# Changing an antibody against 2-iminobutanoate/2-iminopropanoate deaminase

The target deaminase: MTQTKIAIATKEAPAAIGPYSQAIRVGDTLFASGQIGLDPATGTLVAGGIAEQTTRVFENIKAVLAQAGLDLVHVVKTTVFLRSMSDFAAVNEIYAKYLAPTGVIPPARSTIAVAGLPKDALVEIEVIAKEA

The starting antibody Fv: VH: EVQLQESGPSLVKPSQTLSLTCSVTGDSVSRRRWSWIRKFPGNKLEYMGYILSSGRTHYHPSLKSRISITRDTSKNQHYLQLSSVTTEDTATYYCANHLGEYWGEGTLVTVSA VL: DIVLTQSPATLSVTPGDSVSLSCRASQSVVFNLHWYQQKSHESPRLLIKYAKVLNSGIPSRFSGSGSGTDFTLSINSVETEDFGMYFCQQNYSTPWTFGGGTKLEIK

Backbone model:
């Protein structure tokens, strides 16, 4: 089956500043680039630490999803990249509020620590979403 | 086949609330983004706002204080309310999905004393 | 707000002609530019989404091109049912905006 690859873009999430798209839609499935805690207006990391960056990451993800007509309930897979596993509990607490509220089946997840993230971010999260 | 139909009053007095219903058949109102667009005299189109399947809404900034978009999943309908209308709100109002793959037939609403 | 400027305002053609309609954005909208047709007494009809993607059920004589700020809707061999208004719309930046339209009319 041949399906058109559609680039999804919104100014309400940090602009793509390299050779990638904020997300790609193929049929009913959305493949979103990983998000770090950048302010979409300034392109710089939000002030604060892991909690502030994680919250901004999810707000950026929501903006990309909304552009495609989707929301967090449509997320089926996440990959969480951490600068340090010592931040896992803090990230997980915020993650649960966004992706595992009461009555929602949470997505499949991988979580790993990495040697580094763009702009020295503390967290990056990528998602795959599917229209119901 | 997905079909959308607007209903509501064709005449509203200034300062009142304009209330419109979009009835959806052939799809579930809970599954998609549903939008309201209006066309002013002179062929000027304005995207008013939308409601996502999650229930989250997004509104044109100039309308944010006066607009409400809601839905009733049991009736398979979504709704527009626009408060404190003036004659400048006279337009044909359309409901549509997502990018407008489907549009309602449109309903002319005149705001006049 | 991103302003979309459509030109020409009116385009008079004979059926069988090929035409191009222009939409210029005041800032880049990447590929988030969509084209609609509206005939008298009808609802708008989505023709092209994301600058280039033909909507389901739209004849292949319609096509779209461009990115960033400059976009074109092309109609190869205009048919009599193609006369009417054409609007571009961007959904990259809120508020989402429409162009002022191009009227395609019979010469």
């Amino acid at each position: 089956m041949t399906q058109t690859k559609i680039a999804i873009a919104t100014k309400e999430a940090p602009a793509a500043i390299g050779p990638y798209s904020q997300a790609i839609r193929v049929g009913d499935t959305l493949f979103a680039s990983g998000q770090i805690g950048l302010d979409p207006a300034t392109g710089t990391l939000v002030a604060g630490g892991i909690a502030e960056q994680t919250t901004r990451v999810f707000e950026n993800i929501k903006a990309v999803l909304a552009q495609a007509g989707l929301d967090l309930v449509h997320v089926v897979k996440t990959t969480v990249f951490l600068r340090s596993m010592s931040d896992f509990a803090a990230v997980n607490e915020i993650y649960a509020k966004y992706l595992a509220p009461t009555g929602v089946i949470p997505p499949a997840r991988s979580t790993i620590a990495v040697a580094g993230l763009p702009k020295d971010a503390l967290v990056e999260i990528e998602v795959i979403a599917k229209e119901a | 086949e997905v079909q959308l139909q607007e209903s509501g009053p064709s005449l509203v007095k200034p300062s009142q609330t304009l209330s419109l219903t979009c009835s959806v058949t052939g799809d579930s109102v809970s599954r998609r983004r549903w939008s309201w667009i209006r066309k002013f005299p002179g062929n000027k189109l304005e995207y008013m706002g939308y409601i996502l399947s999650s229930g989250r809404t997004h509104y044109h900034p100039s309308l944010k204080s006066r607009i409400s978009i809601t839905r009733d999943t049991s009736k398979n309908q979504h709704y527009l309310q626009l408060s404190s209308v003036t004659t400048e709100d006279t337009a044909t109002y359309y409901c549509a999905n997502h990018l407008g793959e489907y549009w309602g037939e449109g309903t002319l609403v005149t705001v006049s004393a | 707000d991103i302003v979309l400027t459509q030109s020409p305002a009116t385009l008079s053609v004979t059926p069988g002609d090929s035409v191009s309609l222009s939409c210029r954005a005041s800032q880049s909208v990447v590929f988030n530019l969509h084209w609609y047709q509206q005939k008298s007494h009808e609802s708008p009809r989505l023709l092209i989404k994301y600058a280039k993607v033909l909507n389901s059920g739209i004849p292949s004589r319609f096509s779209g091109s461009g990115s960033g700020t400059d976009f074109t809707l092309s109609i190869n061999s205009v048919e009599t049912e193609d006369f009417g208004m054409y609007f571009c719309q961007q959904n990259y930046s809120t508020p989402w905006t429409f162009g002022g339209g191009t009227k395609l009319e019979i010469k």

The site joins two parts of the target: a strand and loop running from Thr4 to Glu12, and a helical region from Lys62 to His74. The chain's last residues, Glu131 and Ala132, lie alongside. VL mainly covers the first part and VH the second, although VL also reaches the target's Gln67.

Antibody residues are marked VH or VL, and all others belong to the target. Numbering is sequential along each chain. Each trial is compared with the template, the best design so far. All structures and binding effects here come from computation, not experiment.

## Trial 1

What do VH Ser53Ala, VH His58Lys and VL Asn91Asp do together? They are predicted to improve binding, and the variant becomes the template.

In CDR-L3, VL Asp91 keeps both the backbone and side-chain hydrogen bonds that asparagine made to Gln67. A carboxylate may be the better acceptor for that glutamine's amide. VH Lys58 brings a positive charge near Glu12, though it only grazes it. VH Ala53 gives up a hydrogen bond to His74, and VL Thr94 loses one to Glu12, so the contacts alone do not explain the gain.

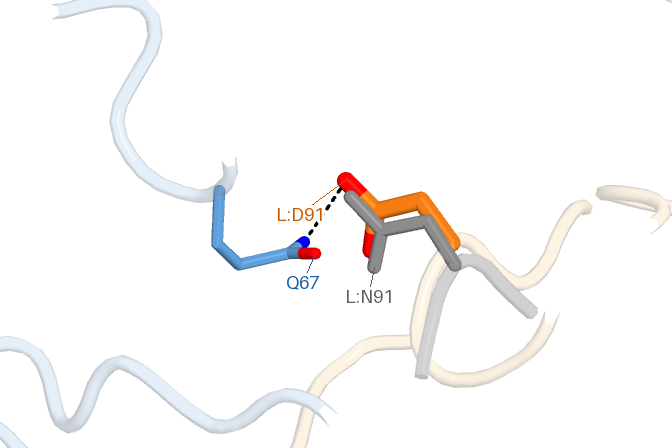
VL Asn91Asp beside the target's Gln67, with the old side chain gray, the new one orange and target residues blue. Here and below, any dashes link polar atoms that lie close in one sampled model; the text goes by what most predictions agree on, which may be fewer bonds.

## Trial 2

How does the template respond to VL Tyr50Asp and VL Tyr92Thr? The pair is predicted to impair binding severely, and the template stands.

The variant cannot be placed on the target with confidence. In the template, VL Tyr50 rests on Ile6 and Ile8, a hydrophobic surface ill suited to aspartate. VL Tyr92 lies along Ala9, Thr10 and Lys11, forming a backbone-to-backbone hydrogen bond with Lys11. Threonine is probably too short to cover that stretch, but either change could be responsible.

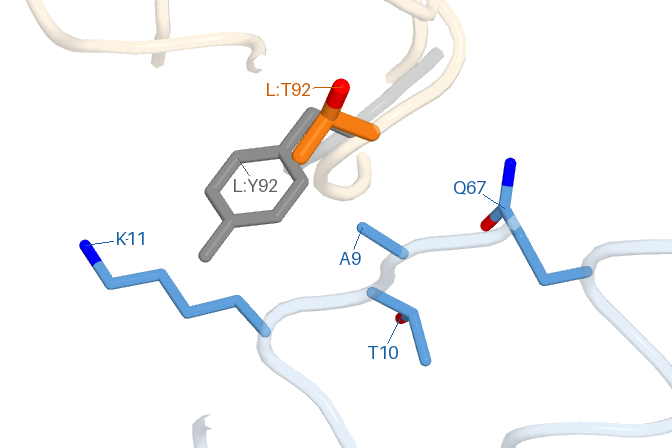
VL Tyr92Thr laid onto the template's pose, with the target's Ala9, Thr10, Lys11 and Gln67.

## Trial 3

What follows from VL Gln27Tyr with VL Tyr92Gln? Predicted binding is greatly impaired, and neither change is kept.

No reliable pose emerges. VL Gln27 only brushed Lys11, so it had little contact to lose, although a bulky ring there could interfere. The likelier cause is at VL 92, where flexible, polar glutamine lacks the flat face that tyrosine lays against the target's loop.

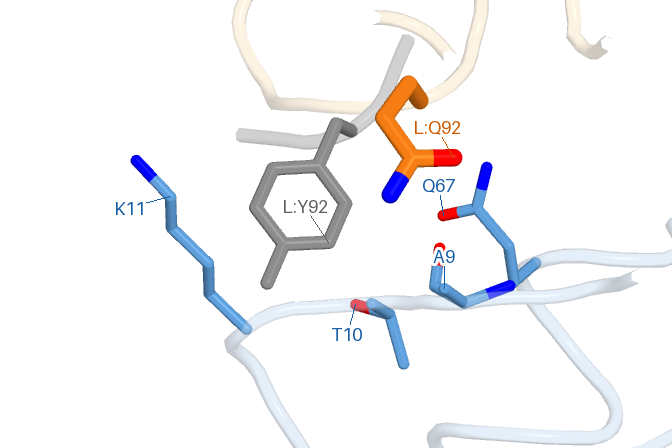
VL Tyr92Gln with the target's Ala9, Thr10, Lys11 and Gln67.

## Trial 4

What happens with VH Arg31Lys and VL Ser93Asp? Binding is predicted to improve, and both changes enter the template.

VL Asp93 still lies against Lys11, as serine did, and now forms a salt bridge with it. VH Lys58 also gains a salt bridge to Glu12, so both charges on this loop have partners. These pairings plausibly outweigh two costs: VL Asp93 sits near the like-charged Glu12, and VH Lys31 drops arginine's hydrogen bond to the Ala132 backbone.

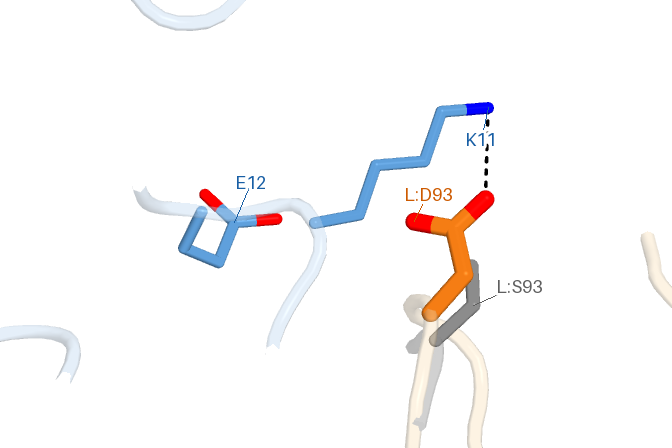
VL Ser93Asp beside the target's Lys11 and Glu12.

## Trial 5

How do VH His98Tyr and VL Val30Leu fare? They are predicted to leave binding about the same, so the template stays.

Histidine at VH 98, in CDR-H3, rested on Ala68. The longer tyrosine also covers Gly69 and hydrogen-bonds to the backbones of Gln67 and Ala68. However, VL Leu30 has less contact with Ala9 than valine had, VH Arg32 loses its salt bridge to Glu131, and VH Leu52 comes away from Gly69 and Asp71. Gains and losses appear to cancel.

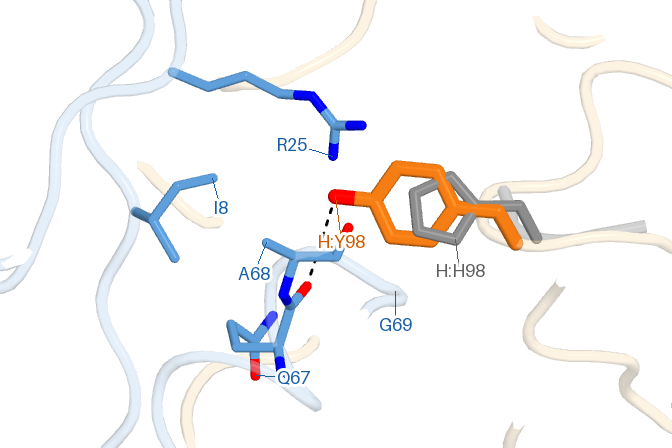
VH His98Tyr with the target's Ile8, Arg25, Gln67, Ala68 and Gly69.

## Trial 6

What comes of VL Tyr50Trp, VL Tyr92Arg and VL Asp93Ser? The set is predicted to impair binding sharply and is discarded.

With the pose uncertain, only the old contacts offer clues. Serine cannot keep the salt bridge from VL 93 to Lys11, while arginine at VL 92 replaces the ring with a positive charge near that same lysine. Tryptophan may also crowd Ile6 and Ile8.

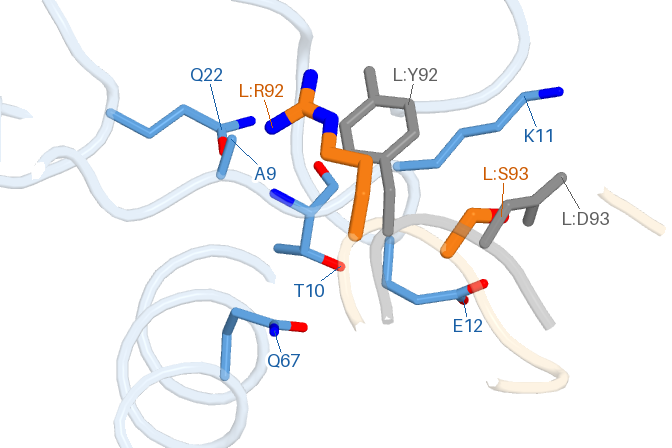
VL Tyr92Arg and VL Asp93Ser laid onto the template's pose, with the target's Ala9 to Glu12, Gln22 and Gln67.

## Trial 7

Where do VL Asn32Gln and VL Tyr50Val lead? Predicted binding is essentially unchanged, and the template is retained.

In CDR-L1, VL Asn32 hydrogen-bonded to the Ala9 backbone. Glutamine still touches Ala9, but its longer reach takes its amide to the Ala7 backbone and Gln67. VL Val50 keeps Ile6 and loses Ile8, while VL Phe31 settles against Ala7, Ile8 and Ala9, perhaps compensating. VH Arg56 loses its packing against Lys62. Tyrosine is evidently replaceable at VL 50 in this setting, which points toward VL 92 as the cause in trials 2 and 6.

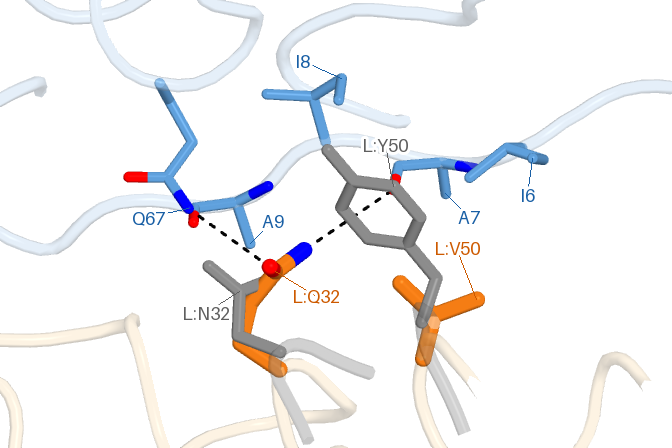
VL Asn32Gln and VL Tyr50Val with the target's Ile6, Ala7, Ile8, Ala9 and Gln67.

## Trial 8

What is the effect of VH Leu52Ser, VL Val30Ala and VL Asp91Asn? A large impairment of binding is predicted, leaving the template in place.

In CDR-H2, VH Leu52 covered Ala66, Gly69 and Asp71, whereas serine offers only a hydrogen bond to Asp71. VL Ala30 no longer reaches Ala9, and VL Asn91 holds Gln67 by its backbone bond alone. The salt bridges from VH Arg56 to Asp71 and VH Lys58 to Glu12 also disappear. New backbone hydrogen bonds from VH to Asp71 and His74 seem a poor exchange for the lost packing and charge pairs.

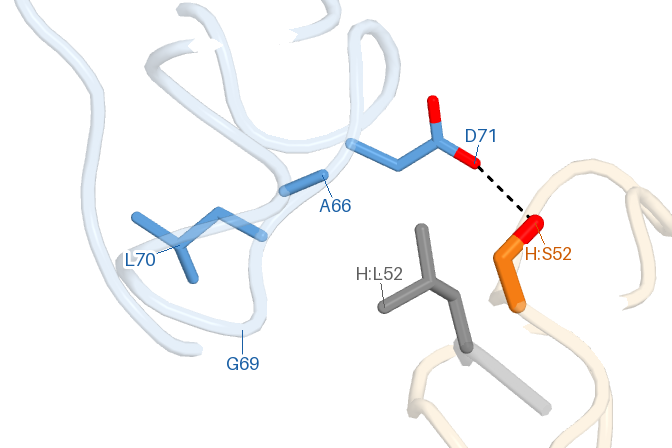
VH Leu52Ser with the target's Ala66, Gly69, Leu70 and Asp71.

## Trial 9

What do VH Arg33Asn and VL Asn32Tyr bring? They are predicted to impair binding heavily and are not adopted.

No dependable pose is found. VH Arg33 lay over Gly69 and hydrogen-bonded to the Ala66 backbone near a helix end, a reach that asparagine probably cannot match. At VL 32, tyrosine puts a large ring where a small amide bonded to the Ala9 backbone. Either could unseat the antibody.

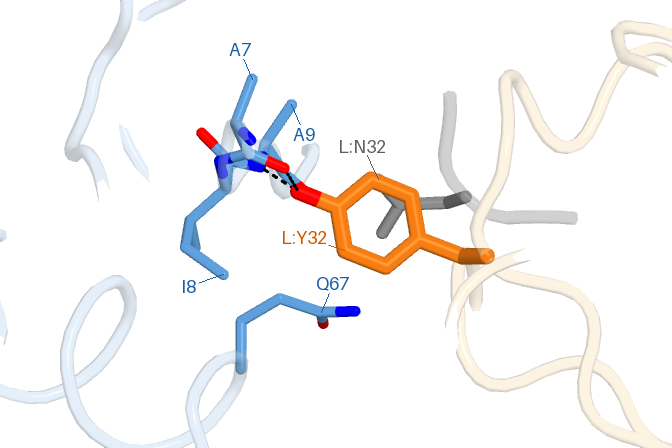
VL Asn32Tyr with the target's Ala7, Ile8, Ala9 and Gln67.

## Trial 10

How does the design take VL Val53Ile and VL Thr94Phe? The pair is predicted to improve binding, giving a new template.

The contacts offer little explanation. VL Ile53, in CDR-L2, touches Thr4 and Ile6 more lightly than valine did. VL Phe94 just skims Glu12, where threonine had no lasting contact. VL Gln27 gains a hydrogen bond to Lys11, but VL Val30 leaves Ala9 and VL Tyr50 leaves Ile8.

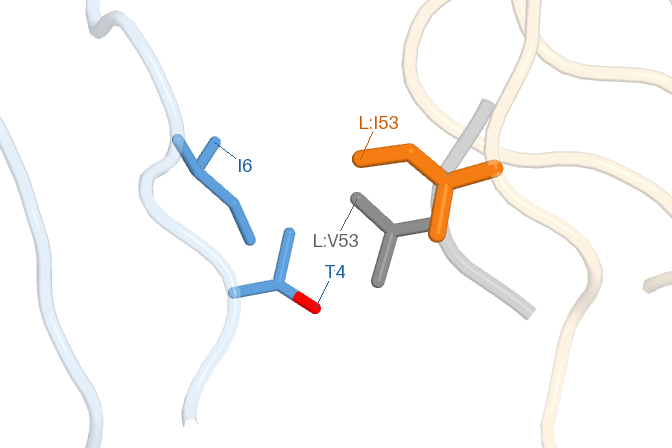
VL Val53Ile beside the target's Thr4 and Ile6.

## Trial 11

What results from VH Ala53Val, VL Tyr92Pro and VL Phe94Met? Binding is predicted to be badly impaired, so the template holds.

The variant has no convincing pose. VH Ala53 and VL Phe94 made only glancing contacts, with His74 and Glu12 respectively, which makes VL 92 the main suspect. Proline removes the ring and restricts the backbone, potentially disturbing the hydrogen bond with Lys11.

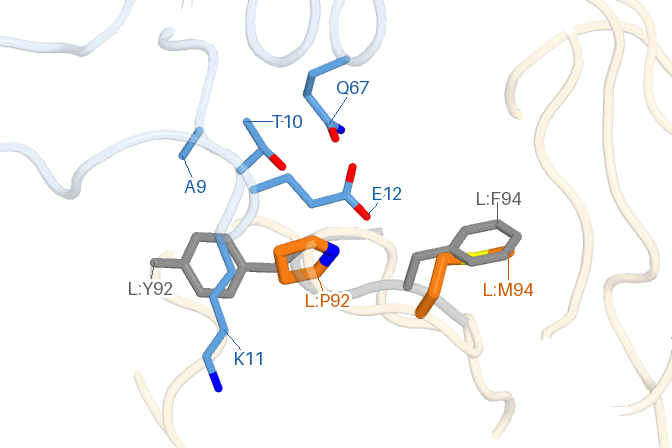
VL Tyr92Pro and VL Phe94Met laid onto the template's pose, with the target's Ala9 to Glu12 and Gln67.

## Trial 12

What happens with VH Ala53His, VH Arg56Gln and VL Asn32Met? Together they are predicted to impair binding markedly, and none is kept.

VH His53 goes well beyond alanine's light touch, meeting Asp71, Val73 and His74. VL Met32 nestles against Ile8, Ala9 and Gln67, but its side chain cannot supply asparagine's hydrogen bond to the Ala9 backbone. Neutral VH Gln56 gives up the salt bridge to Asp71 and most contact with Lys62. The extra packing apparently cannot replace these polar links.

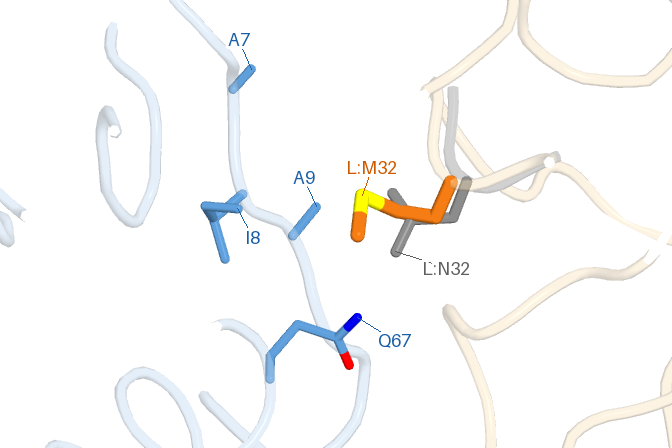
VL Asn32Met with the target's Ala7, Ile8, Ala9 and Gln67.

## Trial 13

What do VH Gly100Arg, VH Glu101Asp and VL Phe31Gln do? The prediction is improved binding, and all three join the template.

Glycine at VH 100, in CDR-H3, had no steady contact. Arginine reaches Glu131 and forms a salt bridge, despite the like-charged Arg25 nearby. That bridge is the most evident source of the gain. VH 101 and VL 31 make no lasting contact before or after, though indirect effects remain possible.

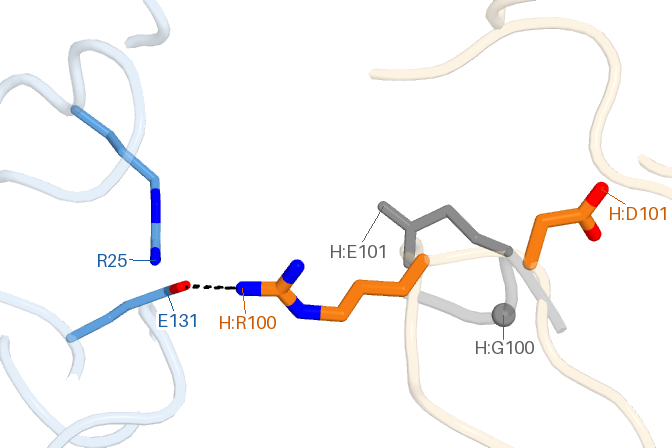
VH Gly100Arg and VH Glu101Asp, with the old binder laid onto the new pose, near the target's Arg25 and Glu131.

## Trial 14

How do VH Arg33Ile, VH Lys58Arg and VL Asp91Glu fare? They are predicted to impair binding greatly, and the template is unchanged.

The pose becomes unreliable. Isoleucine's side chain cannot make the hydrogen bond from VH 33 to the Ala66 backbone, echoing trial 9. The other changes preserve charge but lengthen the side chains facing Glu12 and Gln67, which may also spoil the fit.

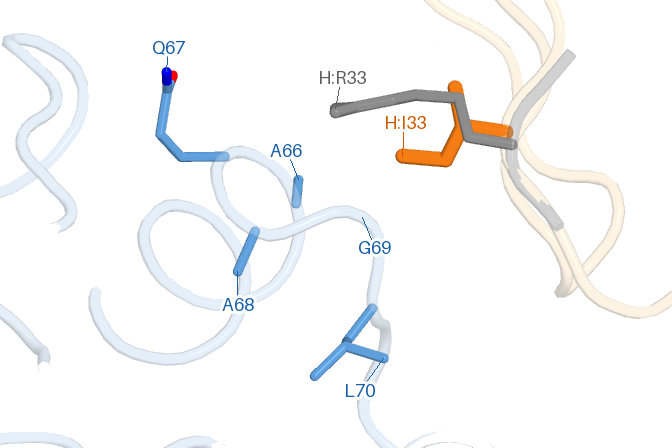
VH Arg33Ile with the target's Ala66, Gln67, Ala68, Gly69 and Leu70.

## Trial 15

What follows from VH Lys31Phe and VL Ile53Val? Predicted binding is strongly impaired, and the pair is set aside.

VH Phe31 keeps lysine's contact with Ala132 and adds packing and a backbone hydrogen bond at His74. VL Val53 touches Thr4 and Ile6 more lightly than isoleucine does in this template, but earlier templates tolerated valine. The contacts do not account for so large a drop. Losing a positive charge near the target's acidic chain end is one possibility.

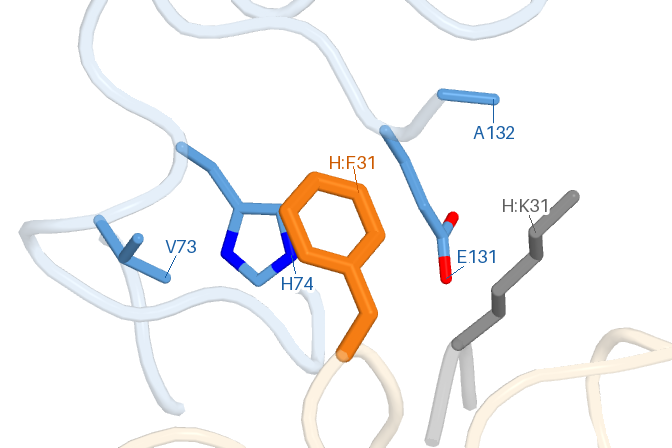
VH Lys31Phe with the target's Val73, His74, Glu131 and Ala132.

## What this target wants from a binder

The best design combines trials 1, 4, 10 and 13: VH: EVQLQESGPSLVKPSQTLSLTCSVTGDSVSKRRWSWIRKFPGNKLEYMGYILASGRTKYHPSLKSRISITRDTSKNQHYLQLSSVTTEDTATYYCANHLRDYWGEGTLVTVSA VL: DIVLTQSPATLSVTPGDSVSLSCRASQSVVQNLHWYQQKSHESPRLLIKYAKILNSGIPSRFSGSGSGTDFTLSINSVETEDFGMYFCQQDYDFPWTFGGGTKLEIK

It is predicted to bind far better than the starting antibody, with a confidently modelled interface.

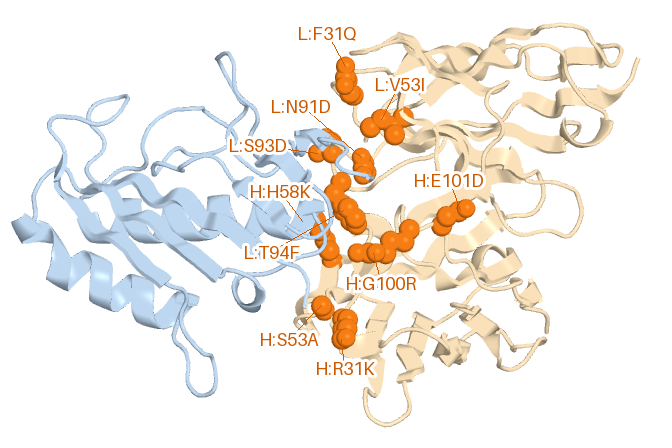
The final complex, with the target pale blue, the binder pale orange and side chains that differ from the start as orange spheres.

The predictions favor keeping VL Tyr92 along Ala9 to Lys11, and VH Arg33 at Ala66 and Gly69. Every variant replacing either lost a reliable pose, although each carried other changes too.

They also favor complementary charges: VL Asp93 for Lys11, VH Lys58 for Glu12, VH Arg56 for Asp71, and VH Arg32 and VH Arg100 for Glu131. VL Asp91 suits Gln67, and VL 32 does best with an amide, asparagine or glutamine, that bonds to the target's backbone. Hydrophobic side chains suit VH 52, over Ala66 and Gly69, and VL 50 and VL 53, over Ile6.

On these predictions, avoid trading salt bridges or hydrogen bonds to the target's backbone for bulk, shrinking VH Leu52 to a polar residue, or placing a ring at VH 31 or VL 32. Because changes came in groups, each of these preferences remains an inference.